The target is an M67 family peptidase from Sphingosinicellaceae: MNGQIASCTIATVALESMQAHARSAAPLEACGLLLGHAGSIRAAISTKNVAPHPERSFEIDPAALLREHREARGHGEAVIGHYHSHPNGSLEPSKTDAARAVEDGQLWIIVSAAGVCAWQAVAGGALHGRFAPVELVVV

The starting design is a 91-residue minibinder: DEEEEEEEEEITRQFRRLIRELIYYAPSDSDDFKKNIKKLAKRLKSLLKKAGLDHYLKYADELEKAAKTKSRDEVIDKFFDILEKILEEQQ

A model of the two together, with the target as the first chain:
Amino acid sequence: MNGQIASCTIATVALESMQAHARSAAPLEACGLLLGHAGSIRAAISTKNVAPHPERSFEIDPAALLREHREARGHGEAVIGHYHSHPNGSLEPSKTDAARAVEDGQLWIIVSAAGVCAWQAVAGGALHGRFAPVELVVV
Amino acid sequence: DEEEEEEEEEITRQFRRLIRELIYYAPSDSDDFKKNIKKLAKRLKSLLKKAGLDHYLKYADELEKAAKTKSRDEVIDKFFDILEKILEEQQ
Repeated sequence: MNGQIASCTIATVALESMQAHARSAAPLEACGLLLGHAGSIRAAISTKNVAPHPERSFEIDPAALLREHREARGHGEAVIGHYHSHPNGSLEPSKTDAARAVEDGQLWIIVSAAGVCAWQAVAGGALHGRFAPVELVVV
Repeated sequence: DEEEEEEEEEITRQFRRLIRELIYYAPSDSDDFKKNIKKLAKRLKSLLKKAGLDHYLKYADELEKAAKTKSRDEVIDKFFDILEKILEEQQ
């Protein structure tokens, strides 16, 4: 499989950062970027949600998107995905999320009061034809 | 008014899509790299004209020139530089 993974490690501080951001942003959707390498999340960087209706959708600030991709390349890392929160408690990406997942291999982490779940964008993924589950292993 | 707001939203959406496509190709070892950059630069020019940002057209020309003579990393960095300048002005 071309970069498809069954599990991914995540630094404790990155997990805590995402959960704190989701709590502080509620009832708005939090969003941010995942830095590291395939299979290993080193950091989660919070970003501004610039969606017109941030209580039910997210859009990562394009300036942050450019900056973080550029900085990761300069340090030998990559932006390997993003996270966003679901204030409604769902841990599954929606059909709308599937339509937006144009980059194969990127991680989609969903945060809610119910927990944290990770998904990878893959062609023909079982969820909505687009997502496969990824087990997060906290390190 | 409403019609003008819809046009500005579409232009903004197209800029965001251009940014995402550049990012999707940026770490790529694709044999199509130069072709993809040329295509994105042409789209940037079209969007700049639609947005009334003609003073940035020279940077798109510089990008096409860089794609012929510079390394892959240098071309990507230059594209990022141009987009950051445009985003700072658009806020």

The site centers on a target helix bearing nonpolar Pro62, Ala63, Leu65 and Leu66, followed by His69, Arg70 and Arg73. Target loops contribute Glu59 and Glu103. The binder meets this surface with helices 1 and 4. All structures and outcomes here are computed predictions, not measurements. Each step is compared with the reference, the best design so far.

## Step 1

Y24P/D81R/E84Q replaces binder Tyr24, which rests on target Glu103, and Asp81 and Glu84, both salt-bridged to target Arg70. The calculation strongly disfavors it and finds no reliable binding mode. Proline may disrupt helix 1, and the new arginine may repel Arg70.

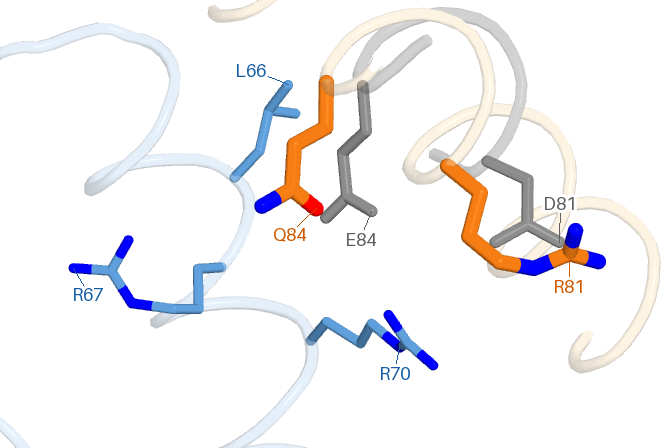
E84Q and D81R beside target Leu66, Arg67 and Arg70, with old side chains gray, new ones orange and target residues blue. In every panel, a dashed line is a polar contact in that particular model; the description keeps to bonds found in a majority of the models.

## Step 2

In Y24L/F80Y/L87A, the outgoing residues touch target Glu103, Leu66 and Arg70, and Pro62 and Ala63, respectively. The variant scores below the reference, and its placement is uncertain. Alanine plausibly covers too little nonpolar surface, though no edit is isolated.

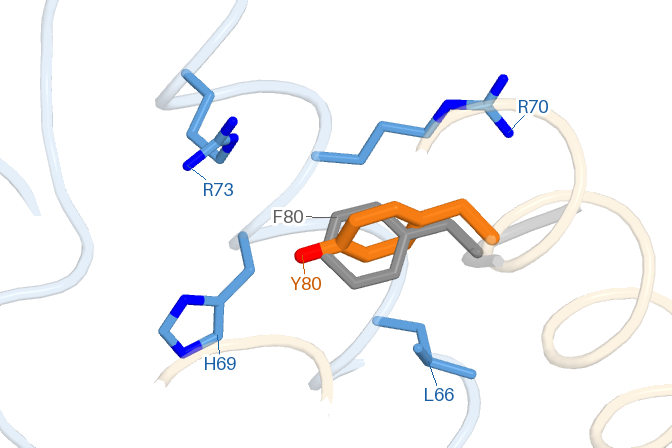
F80Y with target Leu66, His69, Arg70 and Arg73.

## Step 3

R16N shortens a helix 1 arginine that contacts target Pro62 and forms a salt bridge with Glu59. Predicted affinity increases, making this the reference. Binder Asn16 hydrogen-bonds to target Glu59 and the Ile60 backbone while touching Pro62 and Leu65. A compact amide seems to fit here better than a long cation.

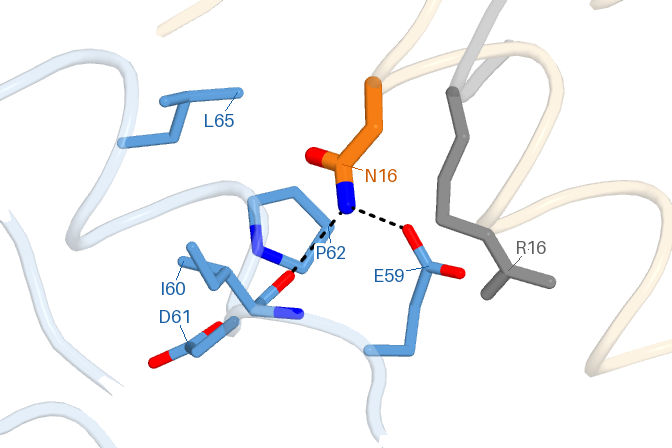
R16N with target Glu59, Ile60, Asp61, Pro62 and Leu65.

## Step 4

R17H/D77S/D81L alters binder Arg17, which grazes target Val102, and two helix 4 aspartates paired with target Arg73 and Arg70. It is predicted to be highly deleterious. No dependable complex emerges, perhaps because both salt bridges are removed.

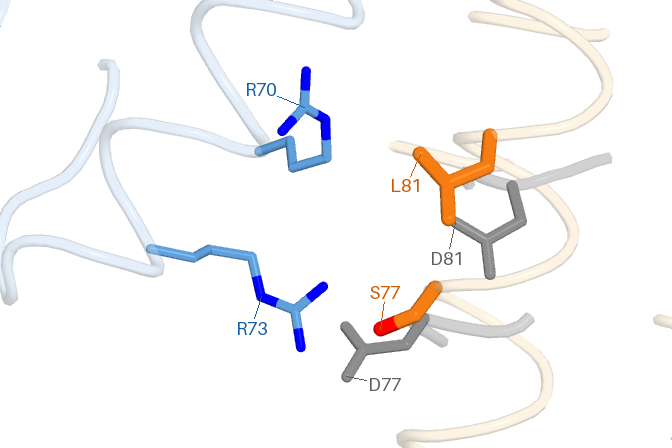
D81L and D77S with target Arg70 and Arg73.

## Step 5

Binder Thr12 and Leu87 both touch target Pro62, and Asp77 pairs with target Arg73. With T12V/D77A/L87Q, predicted affinity decreases sharply and the docking is unresolved. Losing a charge pair while making a nonpolar contact polar could explain it.

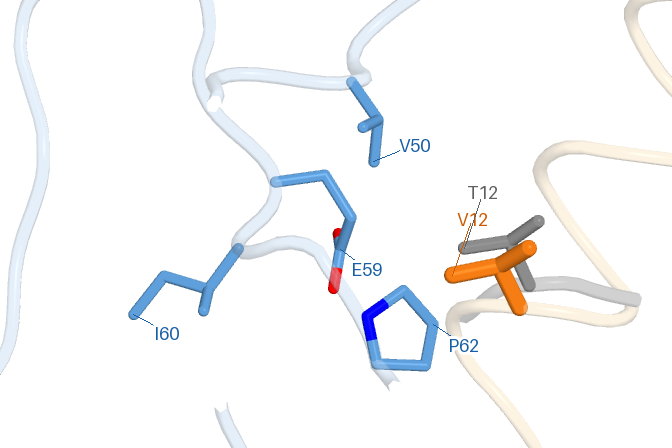
T12V, overlaid on the reference pose, with target Val50, Glu59, Ile60 and Pro62.

## Step 6

I19N/I23L/D77S changes binder Ile19, set against target Pro62, Leu65 and Leu66, along with Ile23, on target His69, and Asp77, paired with target Arg73. It scores far below the reference, without a trustworthy pose. Burying asparagine among leucines is probably costly, as may be losing the acid.

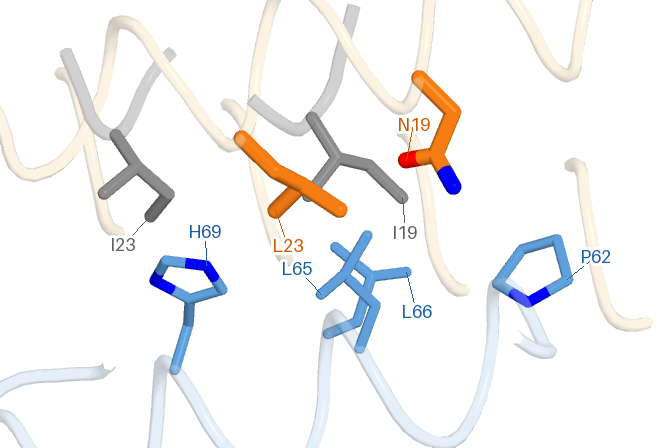
I19N and I23L with target Pro62, Leu65, Leu66 and His69.

## Step 7

E5V replaces a glutamate early in helix 1 that leans on target Pro52. The edit is predicted to be neutral and is not kept. Valine only brushes Pro52, suggesting that this peripheral contact matters little.

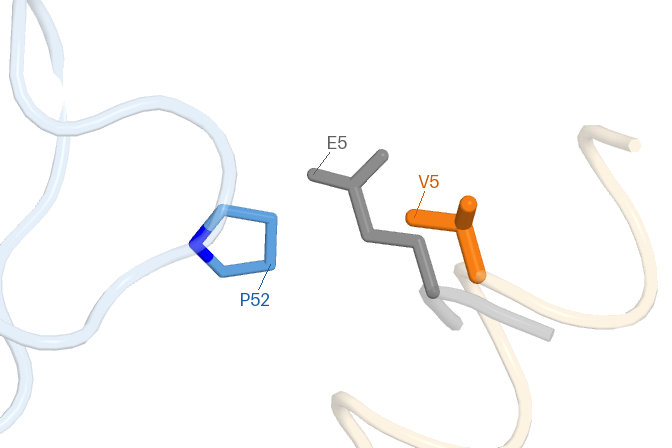
E5V with target Pro52.

## Step 8

I19W enlarges the binder residue nestled against target Pro62, Leu65 and Leu66. Predicted affinity decreases steeply, and the binder cannot be placed with confidence. Tryptophan is hydrophobic, but its indole is probably too bulky for this space.

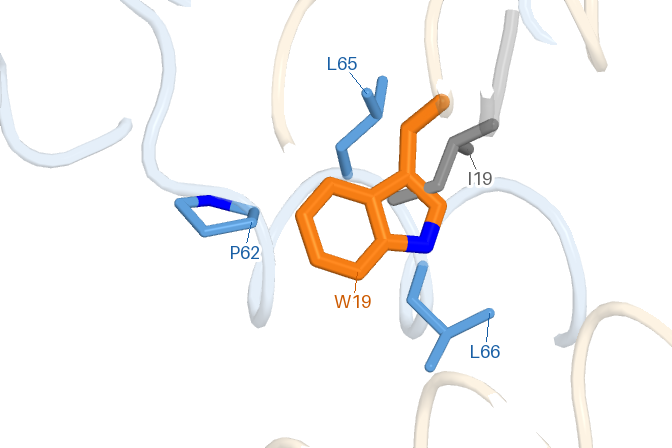
I19W with target Pro62, Leu65 and Leu66.

## Step 9

R13T/Y24L/P27M edits helix 1, where Arg13 grazes target Glu59, Tyr24 meets target Glu103 and Pro27 has no stable contact. The combination is strongly favored by the calculation and becomes the reference. In a shifted pose, binder Leu24 lies against target Glu103 and Gln106, Met27 reaches target Arg73, and Thr13 stays marginal. Binder Arg17 gains a salt bridge to target Glu59 as Asn16 loses its hydrogen bonds. Replacing proline may steady the helix and extend the interface, but the credit cannot be divided.

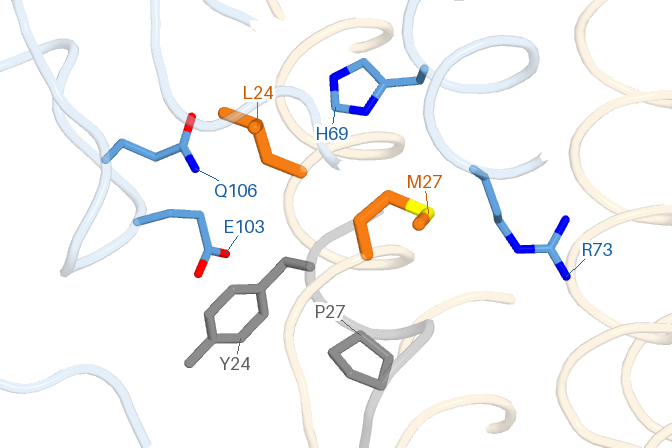
Y24L and P27M with target His69, Arg73, Glu103 and Gln106.

## Step 10

D81W removes a helix 4 salt bridge to target Arg70. The result scores below the reference. Tryptophan finds no lasting partner, and binder Ile19 loses target Pro62. The charge pair appears to be worth more than added bulk.

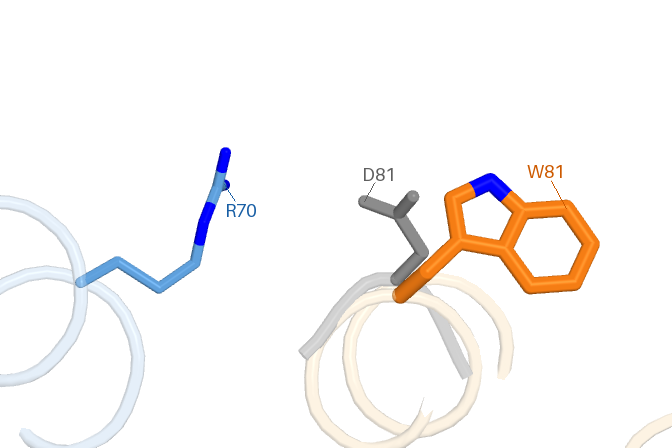
D81W with target Arg70.

## Step 11

Binder Ser28 skims target Glu103, Ile76 rests on target Arg73, and Phe80 spans target Leu66 and Arg70. S28R/I76F/F80L is heavily disfavored by the calculation. The binder moves: Arg28 holds no contact, Phe76 keeps Arg73, and Leu80 keeps Arg70 but misses Leu66. That gap may contribute, along with binder Arg17 losing target Glu59.

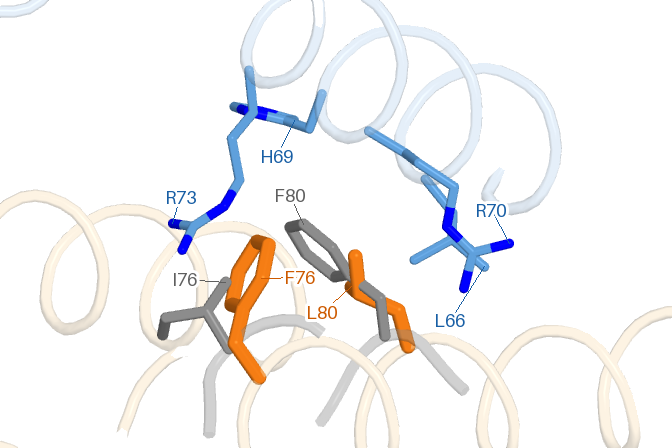
F80L and I76F with target Leu66, His69, Arg70 and Arg73.

## Step 12

N16E/I23V/L83P replaces binder Asn16, against target Glu59 and Pro62; Ile23, against target Leu65, Leu66 and His69; and Leu83, against target Leu66. Predicted affinity decreases greatly, with no clear binding geometry. Proline likely distorts helix 4, and glutamate may repel Glu59.

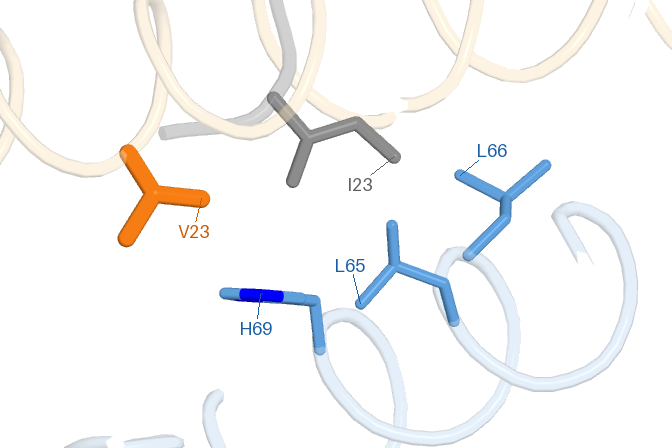
I23V, overlaid on the reference pose, with target Leu65, Leu66 and His69.

## Step 13

I11A/R20T/S30L changes binder Arg20, which touches target Leu65 near target Arg100, plus Ile11 and loop residue Ser30, neither in regular contact. It is predicted to be beneficial and is carried forward. Thr20 retains Leu65, Leu30 brushes target Arg73, and Ala11 stays out of contact. Binder Met27 and Phe80 gain target His69. Relief of repulsion between the arginines is a plausible cause, though R20T is not tested alone.

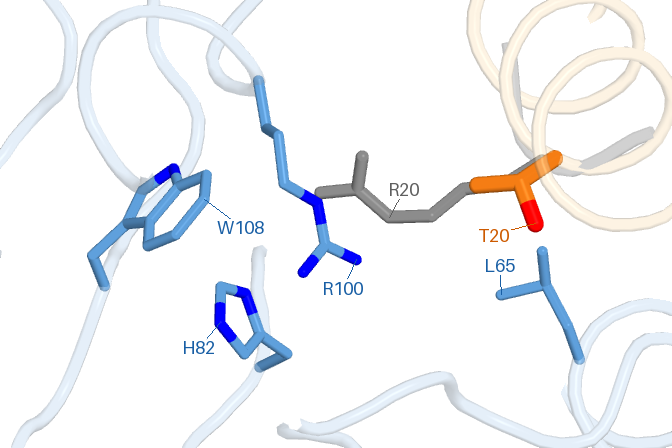
R20T with target Leu65, His82, Arg100 and Trp108.

## Step 14

M27E/E84A/L87M alters binder Met27, on target His69; Glu84, on target Leu66 and paired with Arg70; and Leu87, on target Pro62, Ala63 and Leu66. This scores far below the reference. The pose changes, with Glu27 disengaged, Ala84 scarcely reaching its partners and Met87 missing Leu66. Thinner packing and the lost salt bridge probably add up.

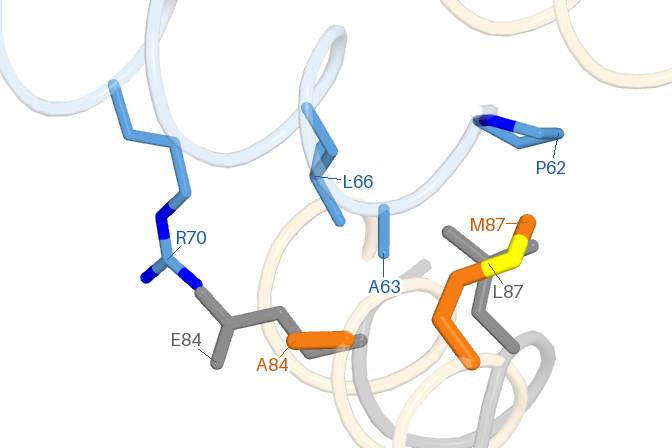
L87M and E84A with target Pro62, Ala63, Leu66 and Arg70.

## Step 15

Binder Met27 meets target His69, Phe80 covers target Leu66, His69 and Arg70, and Asp81 pairs with Arg70. The calculation disfavors M27H/F80E/D81E. As the binder repositions, His27 moves to target Met1 and Ala78. Glu80 forms salt bridges to target Arg70 and Arg73 and a hydrogen bond to His69, while Glu81 hardly reaches Arg70. The new bonds may not repay burying a charge and losing the old pair.

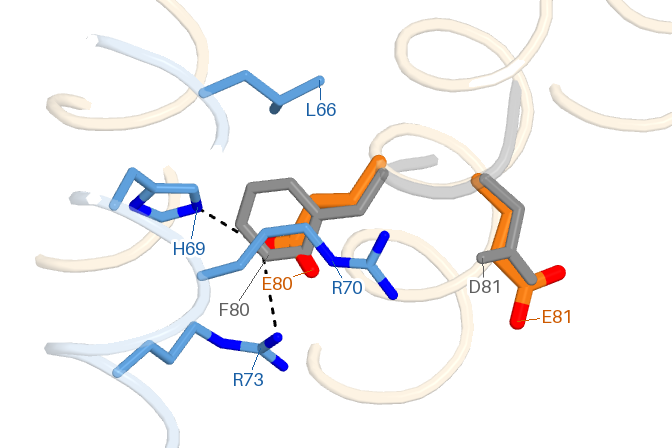
F80E and D81E with target Leu66, His69, Arg70 and Arg73.

## Step 16

E84S shortens the binder glutamate that lies on target Leu66 and pairs with Arg70. Predicted affinity decreases. Serine hydrogen-bonds to Arg70, apparently a poor substitute for glutamate's charge and reach.

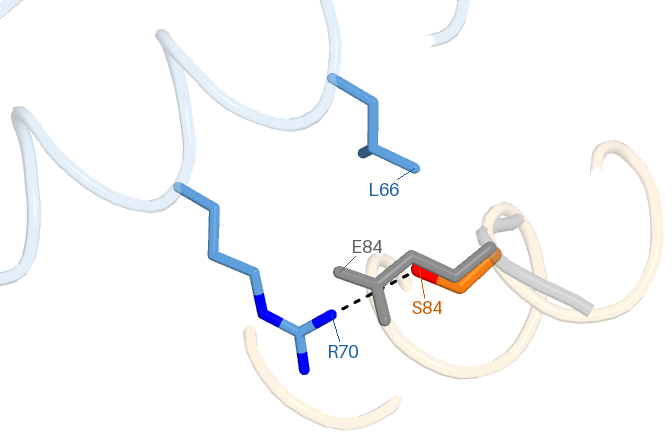
E84S with target Leu66 and Arg70.

## Step 17

L87W replaces the helix 4 leucine covering target Pro62, Ala63 and Leu66. It is predicted to be severely deleterious. Tryptophan keeps Pro62 and Ala63 but loses Leu66, suggesting a poorer fit, although the contacts alone hardly explain so large a drop.

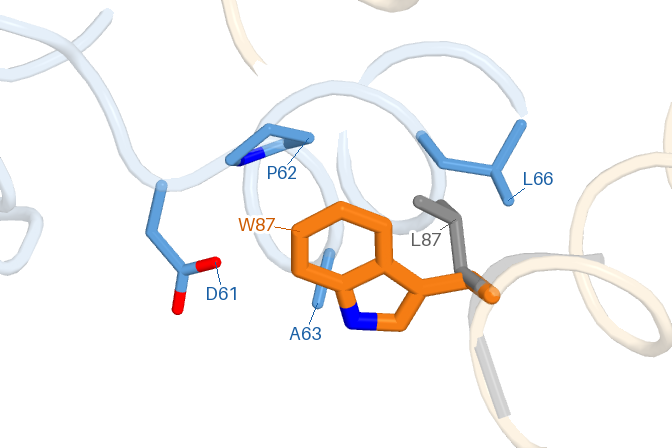
L87W with target Asp61, Pro62, Ala63 and Leu66.

## Step 18

I19F/L24Y/F80E changes binder Ile19, on target Pro62; Leu24, lightly touching target His69, Glu103 and Gln106; and Phe80, across target Leu66, His69 and Arg70. The variant scores below the reference. Phe19 keeps Pro62, Tyr24 meets target Leu65, and Glu80 pairs with target Arg70 and Arg73 but leaves His69. Binder Asp73 loses its bridge to target Arg73, so the new acid may partly displace an existing partner.

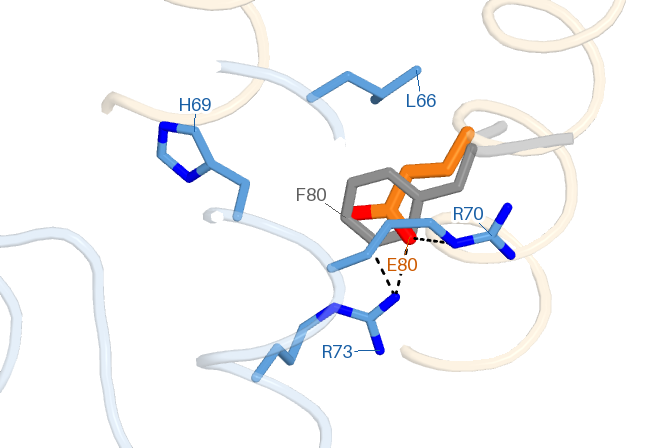
F80E with target Leu66, His69, Arg70 and Arg73.

## The resulting design

The best design comes from step 13, carries I11A/R13T/R16N/R20T/Y24L/P27M/S30L, and scores far above the start with a confidently predicted interface: DEEEEEEEEEATTQFNRLITELILYAMSDLDDFKKNIKKLAKRLKSLLKKAGLDHYLKYADELEKAAKTKSRDEVIDKFFDILEKILEEQQ

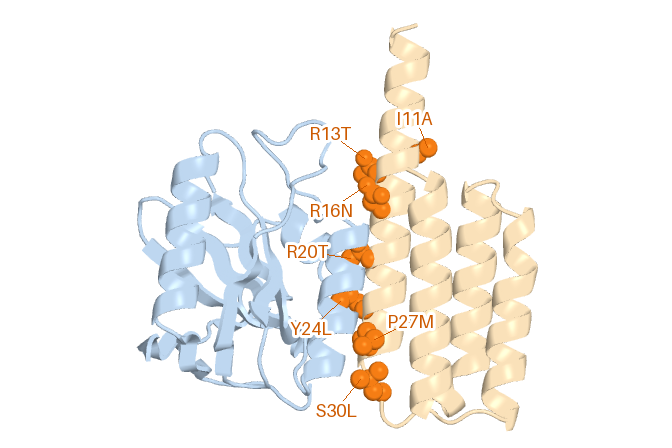
The final complex, with the target pale blue, the binder pale orange and side chains that differ from the start as orange spheres.

The predictions favor closely fitted hydrophobic side chains over target Pro62, Ala63, Leu65 and Leu66, supplied by binder Ile19, Ile23, Phe80, Leu83 and Leu87. Beside these they favor acids, with binder Asp81 and Glu84 facing target Arg70, and binder Asp73 and Asp77 facing target Arg73. Single edits support the Arg70 pairs most directly.

On helix 1, the calculation prefers asparagine to arginine at position 16. Uncharged Thr20 and nonpolar Leu24 and Met27 are also favored, though only as parts of combined edits. The predictions argue against tryptophan at binder positions 19, 81 and 87, and against stripping away the acids. Less directly, they discourage replacing Phe80 or putting proline into either contact helix.